Client: My target is small ribosomal subunit protein uS17c from Oomycota: MKPFFGKIVSNKMQKSVLVEVARIVKDPKYGKYYKKTKKFMAHDEENVCNIGDFVRLSPTRPLSKRKRWNVEEITRKAEV

My starting nanobody, numbered sequentially, is: QVQLVESGGGLVQPGGSLRLSCAASGSIDDTYAMGWYRQAPGKQRELVAHIDFRGITNYADSVKGRFTISRDNAKNTVYLQMNSLKPEDTAVYYCNEDYPYIEFGRLKWTPYYSSWGQGTQVTVSS

The predicted pose of the binder on its target:
Amino acid sequence: MKPFFGKIVSNKMQKSVLVEVARIVKDPKYGKYYKKTKKFMAHDEENVCNIGDFVRLSPTRPLSKRKRWNVEEITRKAEV
Amino acid sequence: QVQLVESGGGLVQPGGSLRLSCAASGSIDDTYAMGWYRQAPGKQRELVAHIDFRGITNYADSVKGRFTISRDNAKNTVYLQMNSLKPEDTAVYYCNEDYPYIEFGRLKWTPYYSSWGQGTQVTVSS
């Protein structure tokens, strides 16, 4: 499975962040492409992610009901 | 995961042409986009050319009309054809995979890998 990639949109909880992942999907019937987003809860053990950071996510065992992802790397830090 | 290796750079006179290649170690069929970037000494790395999975291309203003990006999925390779080269095109050229994100309702792209390859040097001098 290819790791997910997205932008941090919330870091208010301890060791947890919300990551907005964009996808471009093809309508299988009409062939048009459209964009959609989904938010994933990810583990940030060191509490180092900030809103606006871009991160790569790796899958992990369920750490909680909704937390099944780790922040593997901050690939681009938010500006300012 | 997928390794990207740049090649095709060299020394060329102003007005000359070069074709850069970005060879991937695996399939590029399921990537959203591929991009060519360049970094001149003392400057920030900048996007030069971009091609997404739909075949839509975008170029930096400084290279429009002179550079052409293309991809060959069967060969897992992305090309940058550079014509009418100028001294200001002198830089190390890198490729990367680009991933989409939404900013203020607009679709935008950012490099997927934080690590960059060795790149390929392009030098344009008389």

Consultant: All the structures and binding changes I describe are predictions, not measurements.

Client: Could you tell me whether T31N, F53W and P100M together tend to improve or spoil binding?

Consultant: They are predicted to spoil it badly. In the starting binder, T31 in CDR1 grazes target K2, F53 in CDR2 rests on target I24 and Y33, and P100 in CDR3 also meets I24. The variant has no reliable pose, and I can't single out a culprit.

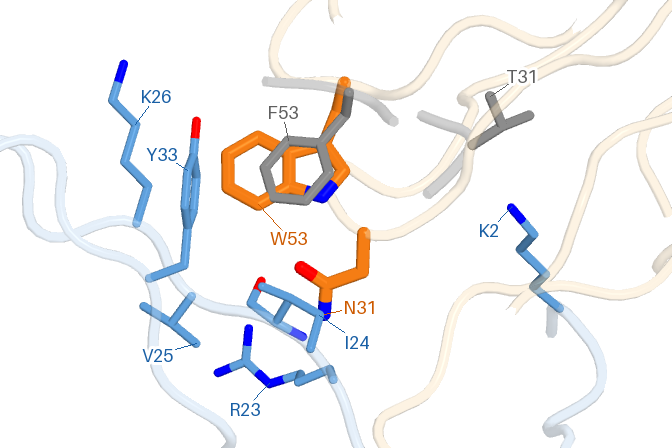
F53W and T31N near target K2, I24 and Y33, with old side chains gray, new ones orange and target residues blue. In every panel, a dashed line is a polar contact in that particular model; only those that persist from model to model count as bonds in the text.

Client: Is the R54I variant a stronger binder?

Consultant: No, it's predicted to be weaker. Binder R54 lies against target Y33, and with isoleucine no convincing pose emerges. A short, branched side chain may be a poor substitute for arginine's reach along that ring.

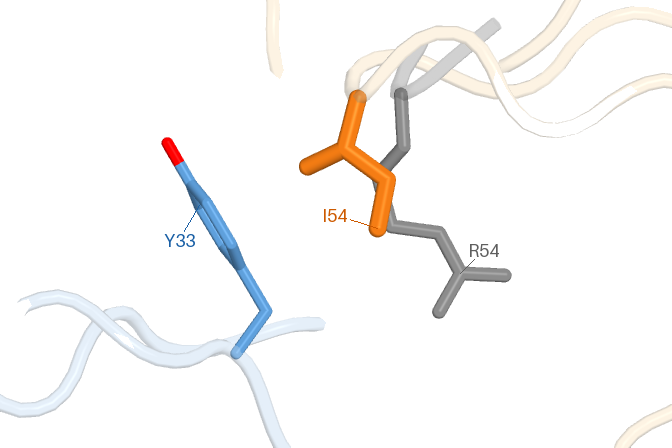
R54I beside target Y33.

Client: Any binding penalty from F53I, L107I and P111L?

Consultant: None; the prediction is a bonus, and this becomes the baseline. Binder I53 keeps the contacts with target I24 and Y33, I107 in CDR3 adds target K35 to its I24 contact, and position 111 loses a faint touch on target F5. Binder R54 now reaches I24 and Y101 hydrogen-bonds to target R76, though the salt bridge from binder E97 to target K2 is among the losses. A snugger fit around I24 may help, but the changes share the credit.

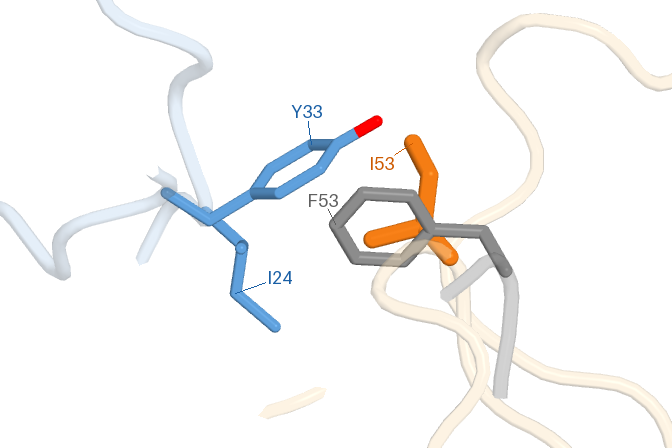
F53I with target I24 and Y33.

Client: Estimate whether P100I with Y112V improves, impairs or maintains binding.

Consultant: It likely impairs it severely. Binder P100 sits against target A22 and I24, while Y112 in CDR3 only brushes target R56. No dependable pose remains. Proline may brace the loop, though losing the tyrosine could matter too.

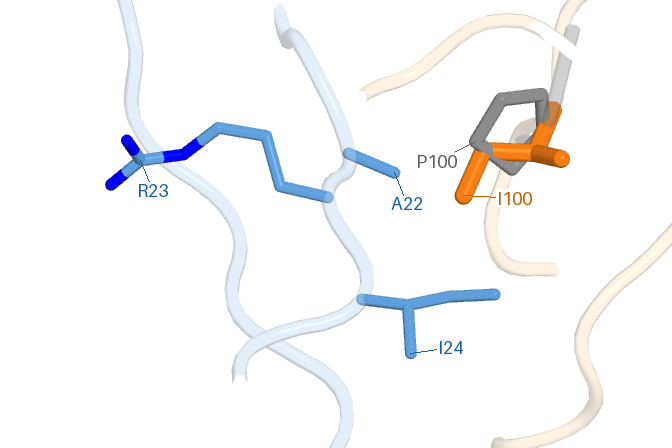
P100I beside target A22, R23 and I24.

Client: Do G105N and T110V, both in CDR3, tend to improve or spoil binding?

Consultant: They're predicted to improve it, so both join the baseline. Position 105 gives up a backbone hydrogen bond to target K35, but V110 touches target F5, F54 and R76, where threonine met only F5. Swapping a hydroxyl for a methyl plausibly suits those rings, although the change isn't tested alone. Binder E97 regains its salt bridge and Y112 settles against F5, while hydrogen bonds from binder D30 and Y101 disappear.

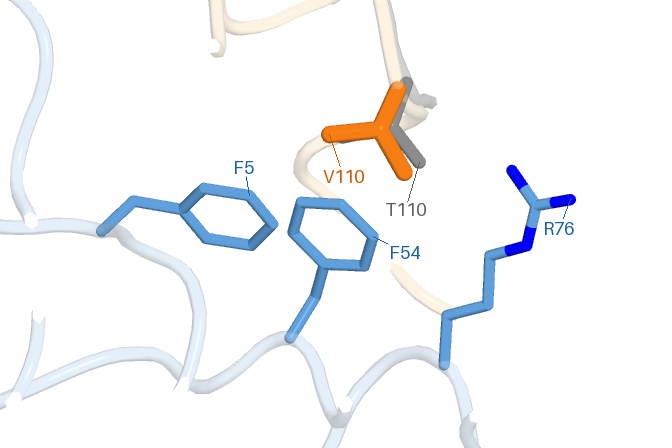
T110V among target F5, F54 and R76.

Client: Does Y99K make a stronger binder?

Consultant: No, a far weaker one is expected. Binder Y99 in CDR3 leans on target F5, and the lysine variant finds no credible pose. A flexible, charged chain probably can't replace a ring on this hydrophobic patch.

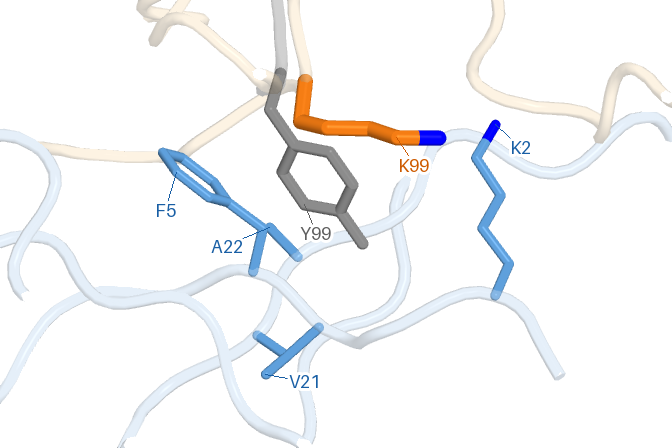
Y99K near target K2, F5, V21 and A22.

Client: Is there a penalty for V110L?

Consultant: Yes, a predicted penalty. Leucine still meets target F54 and R76 but loses F5, and binder S114 loses its hydrogen bond to target E73. Both side chains are hydrophobic, so valine's compact shape seems to be the advantage.

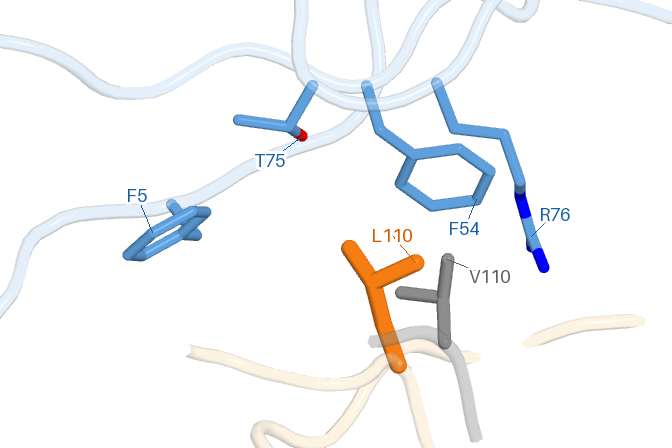
V110L with target F5, F54, T75 and R76.

Client: What's your estimate for Y99L?

Consultant: It likely impairs binding greatly. Tyrosine's contact with target F5 gives way to a complex with no trustworthy pose. Hydrophobicity alone appears insufficient here; a broad, flat side chain may be needed.

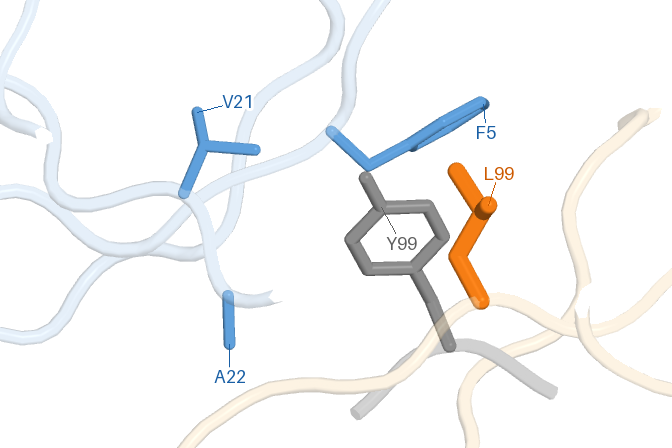
Y99L near target F5, V21 and A22.

Client: I'd like to know whether R54L with Y99H tends to improve or spoil binding.

Consultant: The pair is predicted to spoil it badly. Binder L54 keeps target I24 and Y33, and H99 still meets target F5, but the pose shifts and binder I53 comes off I24. Histidine's smaller, more polar ring may anchor less well, though I can't separate that from losing the arginine.

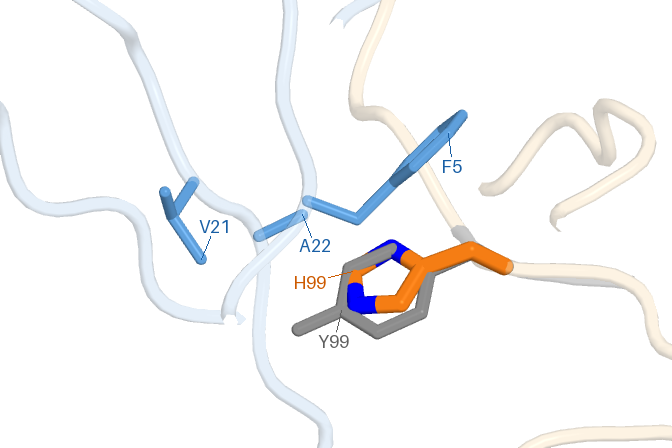
Y99H near target F5, V21 and A22.

Client: Is the D30Q variant a stronger binder?

Consultant: No, it's predicted to bind about as well, so D30 stays. This CDR1 aspartate only skims target K2, and glutamine makes no lasting contact, so there seems little to lose.

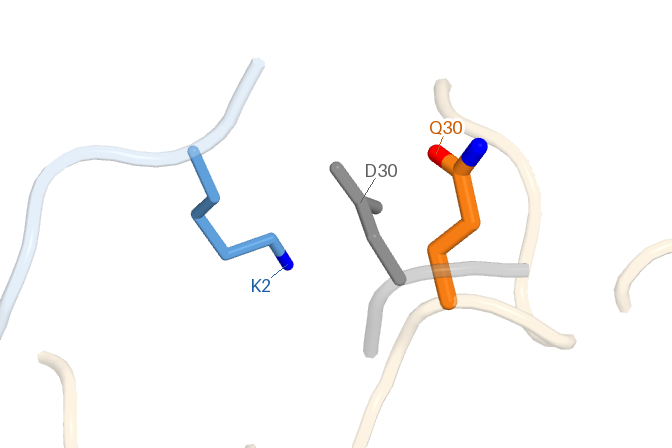
D30Q near target K2.

Client: Any penalty from Y101N, I107F and V110W?

Consultant: Yes, a heavy one in the prediction. In the baseline, binder Y101 rests on target F54, I107 on target I24 and K35, and V110 on target F5, F54 and R76. The variant has no reliable pose. Removing one ring and crowding in others could each do harm.

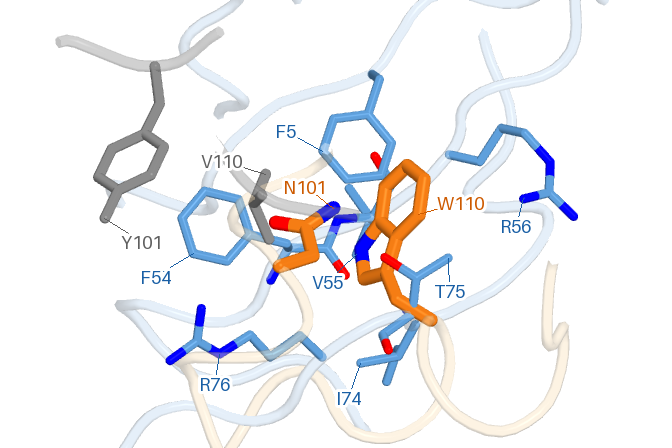
V110W and Y101N, laid onto the baseline's pose, near target F5, F54, R56 and R76.

Client: Would Y32F with R106V improve, impair or maintain binding?

Consultant: It likely impairs it. Binder F32 in CDR1 lies against target R23 and I24 as tyrosine does, and position 106 in CDR3 hardly reaches target K35 either way. Binder N105 even gains a backbone hydrogen bond to K35, so the contacts don't explain the decline.

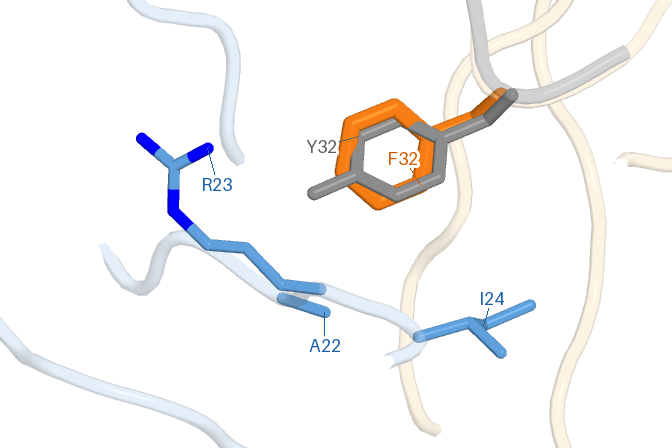
Y32F beside target A22, R23 and I24.

Client: Do Y32D, N105G and L111P together tend to improve or spoil binding?

Consultant: They're expected to spoil it considerably. Binder D32 forms a salt bridge with target R23 but gives up the ring's packing on R23 and I24. The reversions restore G105's backbone hydrogen bond to target K35 and leave P111 just grazing target F5. Lost packing may outweigh the new polar bonds, though the reversions could contribute.

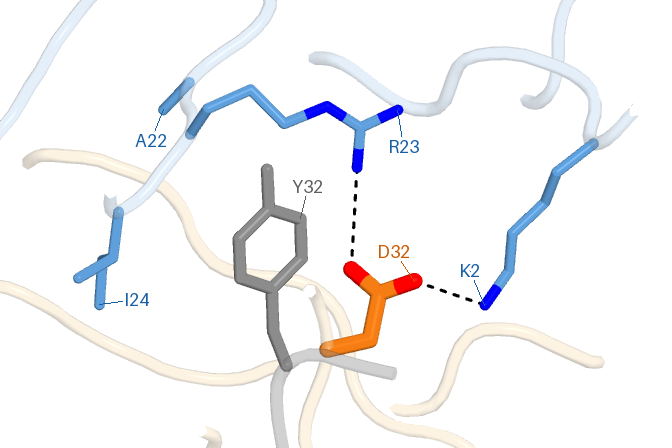
Y32D near target K2, A22, R23 and I24.

Client: Is the binder stronger with Y32D, I53F and R54G?

Consultant: No, it's predicted to be much weaker. All three baseline residues touch target I24, with binder Y32 also on target R23 and R54 on target Y33. No convincing pose survives, perhaps because so much of the cover around I24 is altered at once.

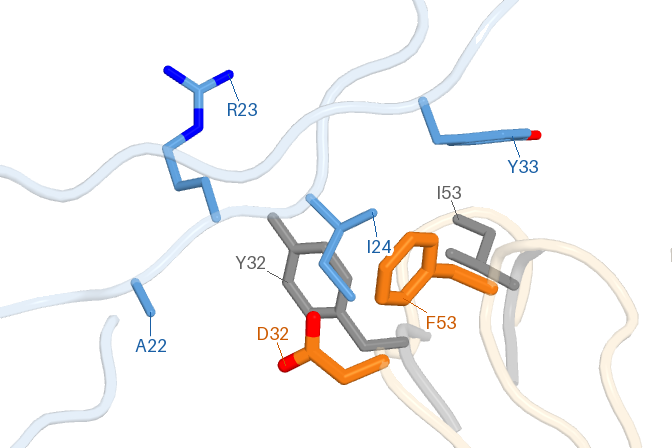
I53F and Y32D, laid onto the baseline's pose, near target A22, R23, I24 and Y33.

Client: Any binding penalty from Y99W?

Consultant: None; it's a predicted bonus, and W99 enters the baseline. Where tyrosine packs only against target F5, tryptophan spreads over K2, F4 and F5 and hydrogen-bonds to the target backbone at F5 and A22. Its larger ring system, with an NH donor, seems to fill a site that lysine, leucine and histidine serve poorly.

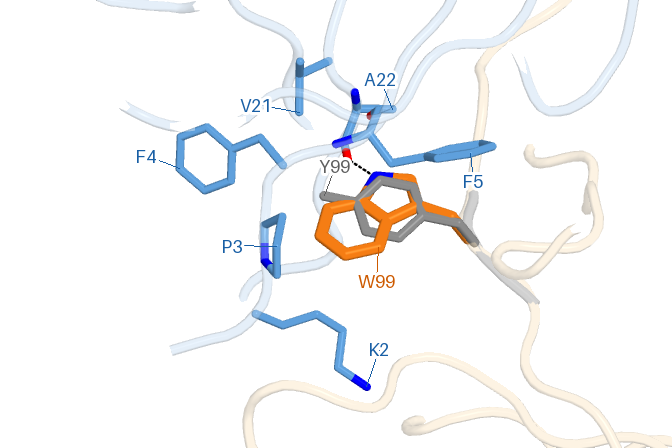
Y99W among target K2, F4, F5 and A22.

Client: Estimate whether Y101G improves, impairs or maintains binding.

Consultant: It likely impairs it sharply. Binder Y101 lies against target F54, and the glycine variant has no dependable pose. The change removes that ring contact and may also loosen CDR3.

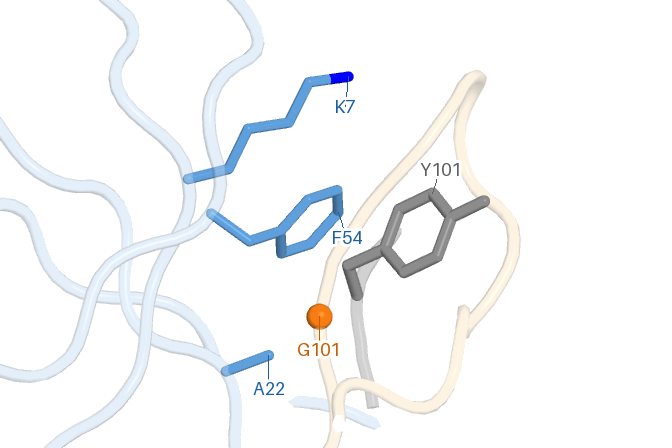
Y101G near target K7, A22 and F54.

Client: Which design comes out best overall?

Consultant: The one carrying F53I, Y99W, G105N, L107I, T110V and P111L. It's predicted to bind far better than the start, with moderate confidence in the modelled interface: QVQLVESGGGLVQPGGSLRLSCAASGSIDDTYAMGWYRQAPGKQRELVAHIDIRGITNYADSVKGRFTISRDNAKNTVYLQMNSLKPEDTAVYYCNEDWPYIEFNRIKWVLYYSSWGQGTQVTVSS

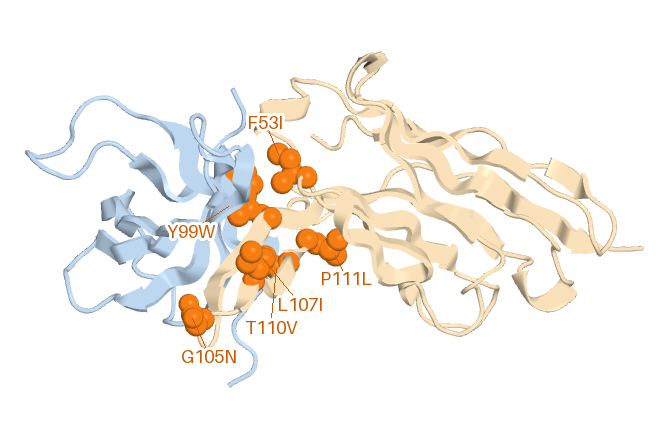
The final complex, with the target pale blue, the binder pale orange and side chains that differ from the start as orange spheres.

Client: So what does this target want from a binder?

Consultant: The predictions favor well-fitted hydrophobic packing on two areas of its strands. Around target F5 and F54, they favor tryptophan at binder position 99, tyrosine at 101 and compact valine at 110, with Y112 alongside. Around target I24 and Y33, they favor keeping binder Y32, R54 and P100, with isoleucines at 53 and 107, though most of that evidence comes from combined changes. Polar contacts, such as binder E97 with target K2 and binder S114 with target E73, complete the interface.

They disfavor smaller or charged residues at 99, stripping the ring from 101, enlarging 110 and shortening R54. Trading the ring at 32 for a salt bridge also looks unpromising.